# A nanobody against a Sphingomonadaceae HTH cro/C1-type domain-containing protein

Target sequence: MPISRLDMEQQHPLDSLFASAKANRIPMSRVCERAGVDPTTPSRWKRGLTRPTADKLFELQKALAVLVEEREAEIAAVSN

Starting nanobody: QVQLQESGGGLVQAGGSLRLSCAASGTILSIALMGWYRQAPGKEREFVATIIGRRNTIYADSVKGRFTISRDNAKNTVYLQMNSLKPEDTAVYYCAVIDAGDDYKDYWGQGTQVTVSS

Computed backbone of the complex, before any changes:
């Protein structure tokens, strides 16, 4: 895998992921924990130290979807 | 189980537009995530866009501002509106769905070819 291509492809799908987690008031550390991803991984991506793979992005998005559904179910159960 | 059917691919000139659709059918309890990935020959699969729940959209930087993801909950269908297409967008586009009611099992379509000529 050419290093120059990796260096030039920016990893800003994380900005949208971060924004979505923030909009749902879910800490990114909780998303990482649920996905089985080291909680330092998002900062490493933003600093350019490593690059997100499609598989890892999918697992983070899946984890966020799980946490959103769980929070909504929790809220519904308590509001009785 | 869930079956996914992608459509809307084809051949288009650079600068043109296409709209992809992915219809989910079968035993569907609650769709938590719908999204699009793509893979060009000789390249790794690449994230394109996702909608989580009803309103949380996530885009790859390479498509942000040009592509728009949306869903029609009545039809269990996700759309990808692709504008200002570039030859670099040429790929097989795959739809993904996560069904919350089936232990968040993920389902993937067979793909639809998008070819952008210069």
């Amino acid at each position: 895998m050419p290093i120059s291509r990796l260096d030039m492809e920016q990893q800003h799908p994380l900005d949208s992921l971060f924004a979505s987690a923030k909009a749902n008031r879910i800490p990114m550390s909780r998303v990482c924990e649920r996905a089985g991803v080291d909680p330092t991984t998002p900062s490493r991506w933003k600093r350019g130290l490593t690059r997100p793979t499609a598989d890892k992005l999918f697992e983070l998005q899946k984890a966020l979807a799980v946490l959103v559904e769980e929070r909504e179910a929790e809220i519904a159960a308590v509001s009785n | 189980q869930v079956q996914l059917q992608e459509s809307g691919g084809g051949l288009v000139q650079a600068g043109g537009s296409l709209r992809l659709s992915c219809a989910a059918s079968g035993t569907i309890l609650s769709i938590a995530l719908m999204g699009w990935y793509r893979q060009a020959p000789g390249k790794e699969r690449e994230f394109v866009a996702t909608i989580i729940g009803r309103r949380n959209t996530i885009y790859a930087d390479s498509v942000k501002g040009r592509f728009t993801i949306s869903r029609d909950n009545a039809k269990n269908t996700v759309y990808l509106q692709m504008n200002s297409l570039k030859p670099e967008d040429t790929a097989v586009y795959y739809c993904a769905v996560i069904d919350a009611g089936d232990d968040y099992k993920d389902y993937w379509g067979q793909g639809t070819q998008v070819t952008v000529s210069s």

The site was largely helical. The nanobody lay along target residues A54 to E69, where nonpolar F58 and A65 alternate with polar Q61 and K62, and reached across to a patch running from target P13 to N24. Numbering is sequential along each chain and follows no antibody scheme.

All structures and binding outcomes here were predicted, not measured. Each mutant was built on and compared with the reference, the best design up to that point.

## CDR3 and the helix around target K62

For the Y59R, Y104F, D106E mutant, binding was expected to be on par with the reference's. Binder R59 gained a backbone hydrogen bond to target S16. Binder F104 stayed against target V66 and E69 but lost its backbone bond to K62. Binder E106 kept the salt bridge to target K62, though it came near the like-charged E59. Gains and losses may have cancelled.

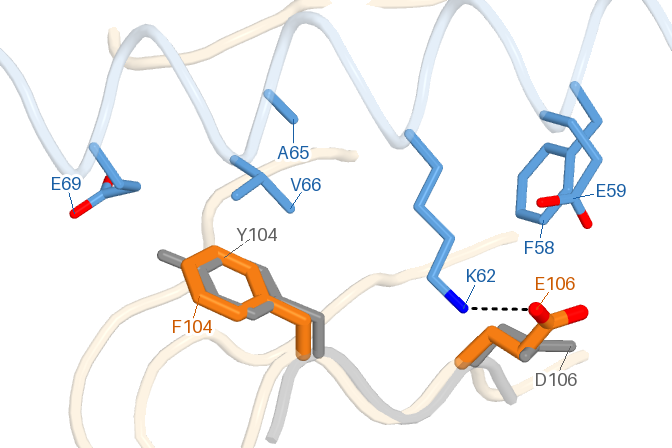
Y104F and D106E near target F58, K62, V66 and E69, with old side chains gray, new ones orange and target residues blue. Each close-up shows one of several predicted models, with close polar atoms joined by dashes; only those that persist from model to model count as bonds in the text.

With D106F, the nanobody was predicted to bind far less tightly. Binder D106 had rested on target F58 and paired with K62, and the mutant could not be placed reliably. Phenylalanine cannot form that salt bridge, so the acid probably mattered more than extra nonpolar surface.

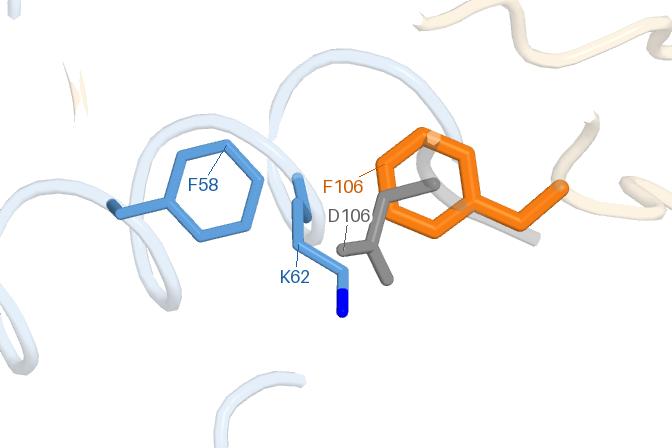
D106F beside target F58 and K62.

## CDR1, CDR2 and the neighboring helices

L33N came next, and the predicted verdict was a large loss. Binder L33 had lain against target Q61 and A65, and with asparagine no dependable complex emerged. A small polar amide is probably a poor cover for this stretch of helix.

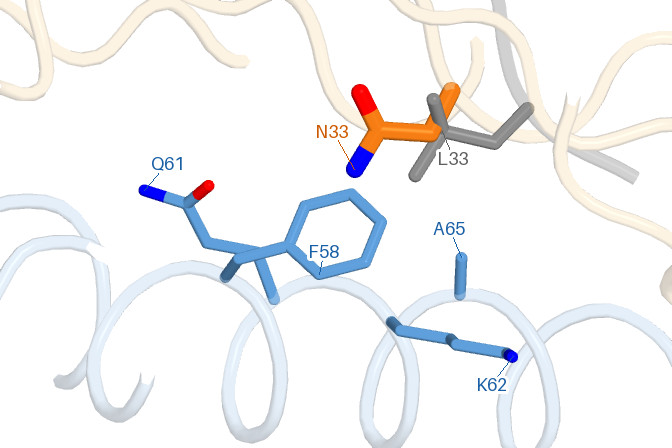
L33N near target F58, Q61, K62 and A65.

Against the reference, N56I likely won on binding. Binder position 56 traded a hydrogen bond to target N24 for nonpolar contact with S20. Elsewhere, binder S30 bonded to target E69 and binder A32 reached target A65, so a small reseating may have contributed. This mutant became the reference.

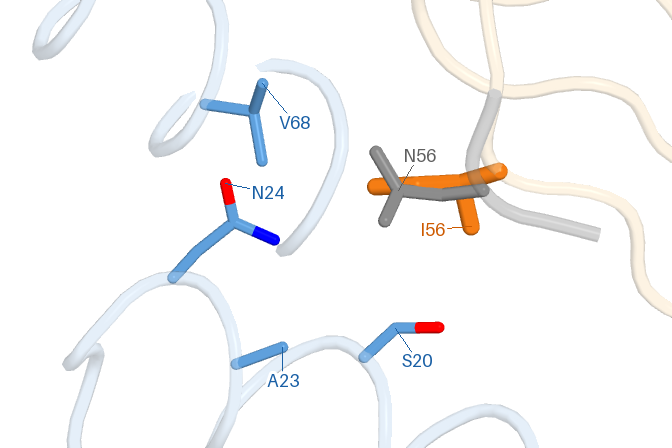
N56I near target S20, A23 and N24.

The A32L mutant showed essentially unchanged binding in the prediction. Leucine added target V66 to alanine's contacts with A65 and E69, but binder S30 lost its hydrogen bond, perhaps offsetting the extra contact.

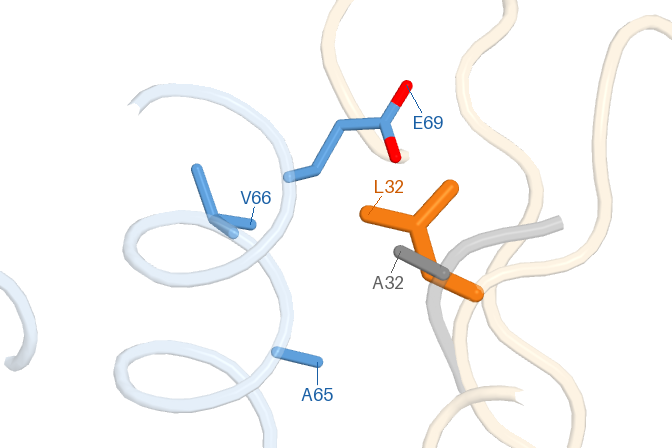
A32L against target A65, V66 and E69.

## The loops flanking target F58 to E69

For I98L, we would expect binding about level with the reference's. Binder I98 had touched target F58 and K62, whereas leucine kept only K62. Binder D106 nestled against that lysine while a few other contacts lapsed, suggesting that either isomer fitted.

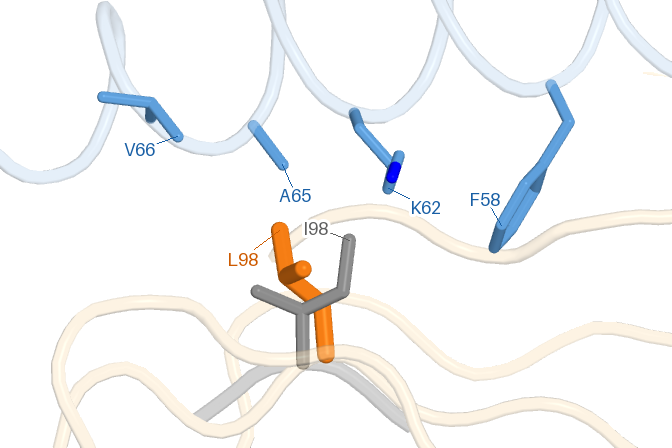
I98L near target F58 and K62.

With L33W, Y59T and Y104R, the modelled binding was much weaker. No trustworthy pose was found. Tryptophan may have been too large for binder L33's place over target Q61 and A65, and arginine removed the ring beside target V66, but neither was tested alone.

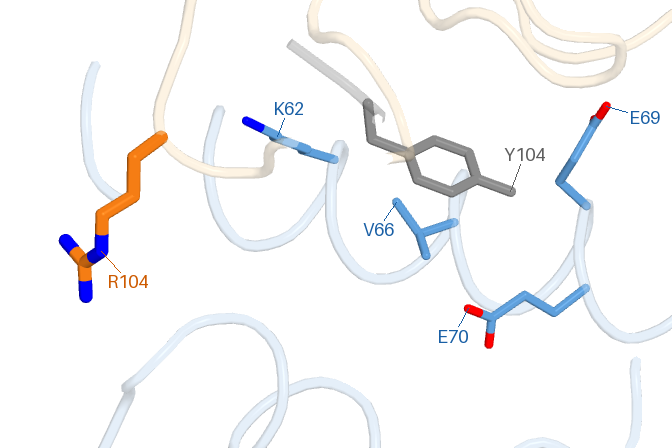
Y104R near target K62, V66, E69 and E70, with the mutant laid onto the reference's pose.

The combination I52K, Y59A and D106F was judged a large predicted loss. Its placement was again uncertain. D106F had been damaging alone and could suffice as an explanation, although binder K52 also brought charge to a position facing nonpolar target L64 and A65.

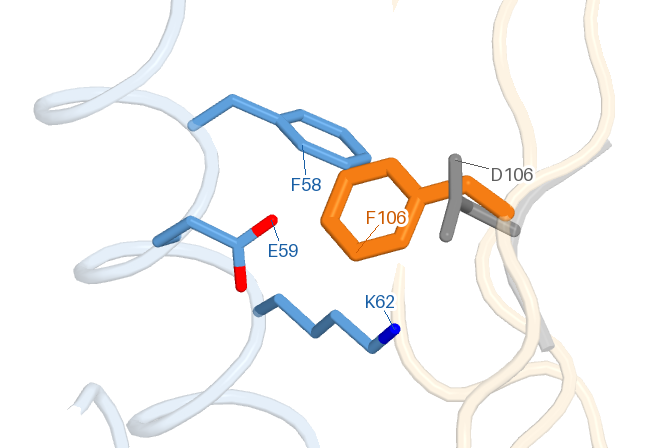
D106F near target F58, E59 and K62, with the mutant overlaid on the reference's pose.

Set against the reference, Y59K likely tied on binding. Binder Y59 had only grazed target Q11 and P13, and lysine merely brushed P13, so there was apparently little to lose or gain.

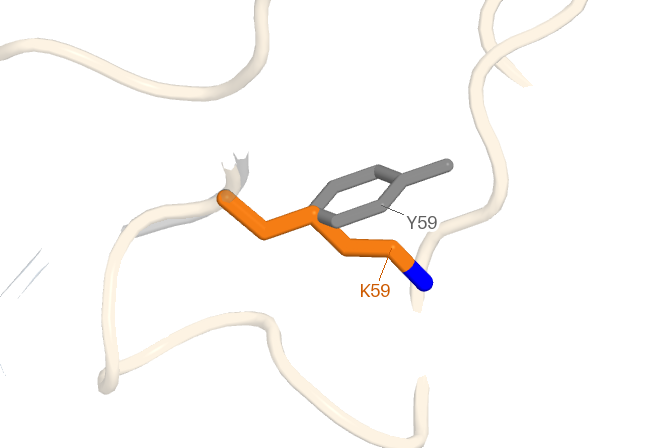
Y59K, with no target residue close enough to be drawn.

The S30K, A32L, I98L mutant showed improved predicted binding. Binder K30 replaced serine's hydrogen bond to target E69 with a salt bridge and lay along that side chain. Binder L32 met target V66 and E69, and binder L98 met target K62. Both leucines had been neutral individually, which points toward the new charge pair, but S30K was never isolated. All three substitutions entered the reference.

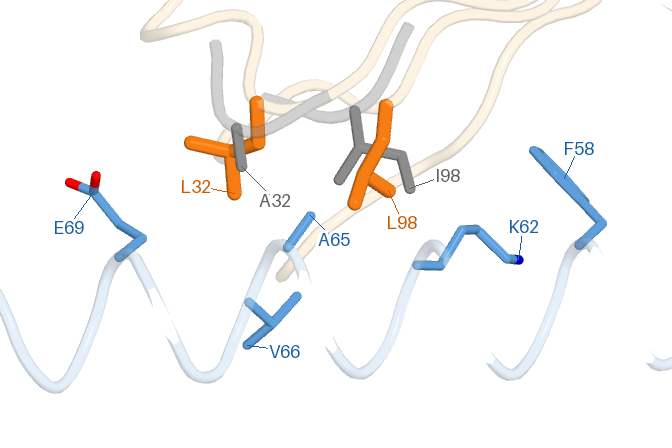
A32L and I98L along target F58, K62, A65, V66 and E69.

For L33W, I52R and L98I together, binding was expected to be far weaker. The mutant had no convincing pose. Isoleucine had been tolerated at binder position 98, so the likelier causes were the bulkier residues at 33 and 52, where aliphatic side chains had covered target A65 and its neighbors.

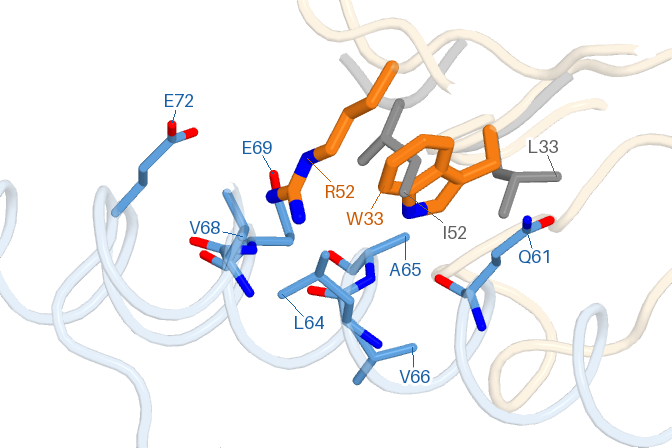
L33W and I52R near target Q61, L64 and A65, with the mutant laid onto the reference's pose.

With D103G, the nanobody appeared in the model to bind about as tightly. Neither aspartate nor glycine made a lasting contact with the target, consistent with a position outside the interface.

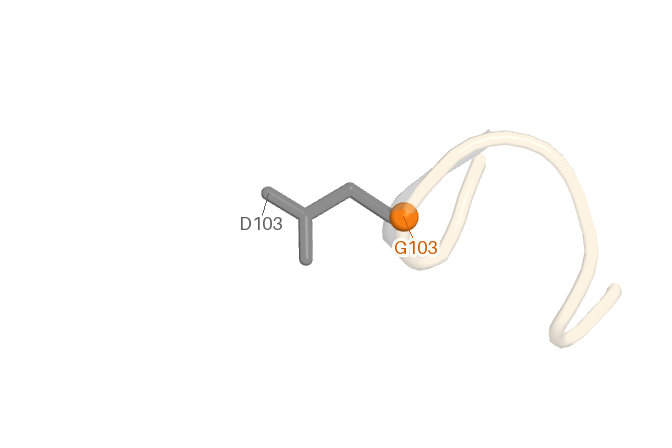
D103G, with no target residue within drawing range.

## The surface from target P13 to A65

For K30N, I52F and Y59I, the computed verdict was a large loss. Binder N30 no longer engaged target E69, while binder F52 still touched target L64 and A65 and position 59 stayed peripheral. Binder D61 also approached the like-charged target D15. The missing salt bridge is a plausible cause, though crowding by phenylalanine cannot be excluded.

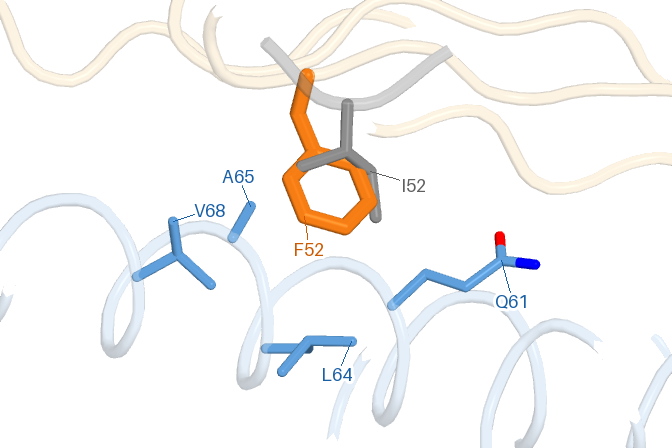
I52F near target Q61, L64, A65 and V68.

Against the reference, the L32K, T50Y, I58N mutant likely lost heavily on binding. It could not be positioned with confidence. Binder T50 had hydrogen-bonded to target Q61, where tyrosine may not fit, while binder L32 and I58 had supplied nonpolar cover for target V66 and for P13 and L17, respectively. Any of the changes could have been responsible.

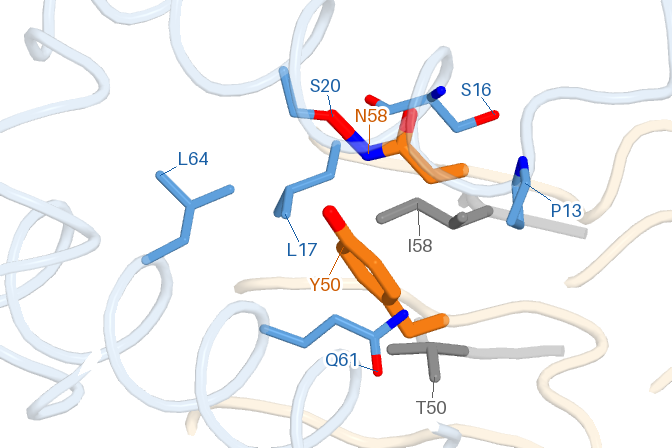
I58N and T50Y near target P13, S16, L17 and Q61.

The L29R, I56N, I58L mutant showed much the same predicted binding. Binder position 29 stayed clear of the target, and binder L58 kept target S16 and L17 while exchanging P13 for Q61. Binder I56 had by now only skimmed target S20 and N24, as did the restored asparagine, so its earlier benefit may have depended on context.

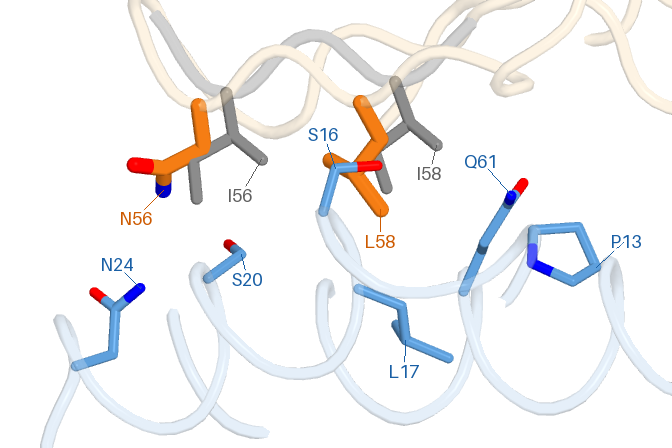
I58L and I56N near target S16, L17, S20 and N24.

For L33F, I52Y and L98R, we would expect much weaker binding. No reliable arrangement was found. The aromatic rings may have crowded the helix around target A65, and binder R98 put positive charge at a position that had touched target K62. These effects could not be separated.

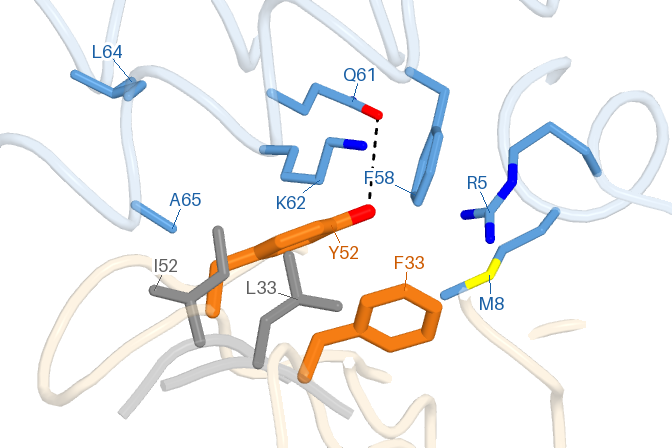
I52Y and L33F near target Q61, K62, L64 and A65.

With K30R, L33Q and Y104W, the nanobody was predicted to bind far less tightly. Binder R30 preserved the salt bridge to target E69, and binder W104 still touched target V66. Binder Q33, however, kept only target Q61, losing K62 and A65, and binder T50 lost its bond to Q61. Given L33N's result, the polar residue at 33 was the leading suspect.

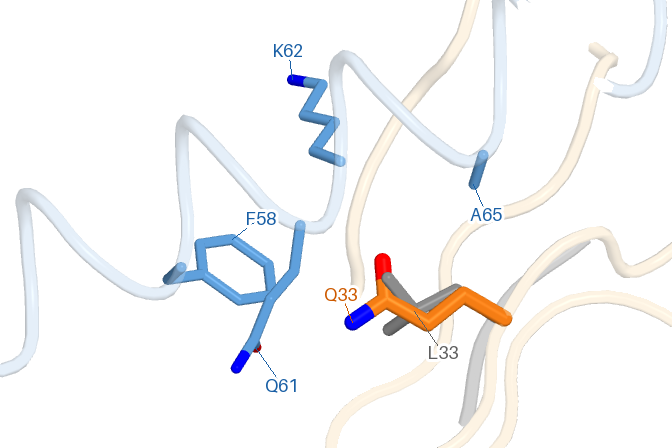
L33Q near target F58, Q61, K62 and A65.

## The whole interface

The best design carried S30K, A32L, N56I and I98L. Its predicted binding was far better than the starting nanobody's, with moderate confidence in the modelled interface.

Final nanobody: QVQLQESGGGLVQAGGSLRLSCAASGTILKILLMGWYRQAPGKEREFVATIIGRRITIYADSVKGRFTISRDNAKNTVYLQMNSLKPEDTAVYYCAVLDAGDDYKDYWGQGTQVTVSS

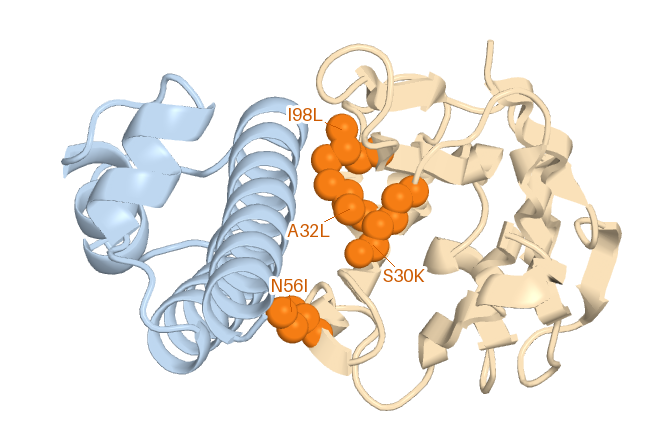
The final complex, with the target pale blue, the nanobody pale orange and side chains that differ from the start as orange spheres.

The predictions favor a medium-sized aliphatic core flanked by charge pairs. Binder L33 and I52 cover the helix around target A65, and binder position 58 suits isoleucine or leucine against target L17. An acid at binder 106 pairs with target K62, and lysine at binder 30 pairs with target E69.

In the final model, binder Y37 and W108 also cover target F58, binder Y37 and T50 hydrogen-bond to target Q61, and binder E44 and R45 pair with target R51 and D55. Of these, only T50 was varied, and never alone.

Binder positions 29, 59 and 103 appear permissive. The predictions argue against removing either charge pair at 30 or 106 and against polar residues at 33. On the less direct evidence of combined substitutions, they also disfavor aromatic rings at 33 and charged or aromatic side chains at 52.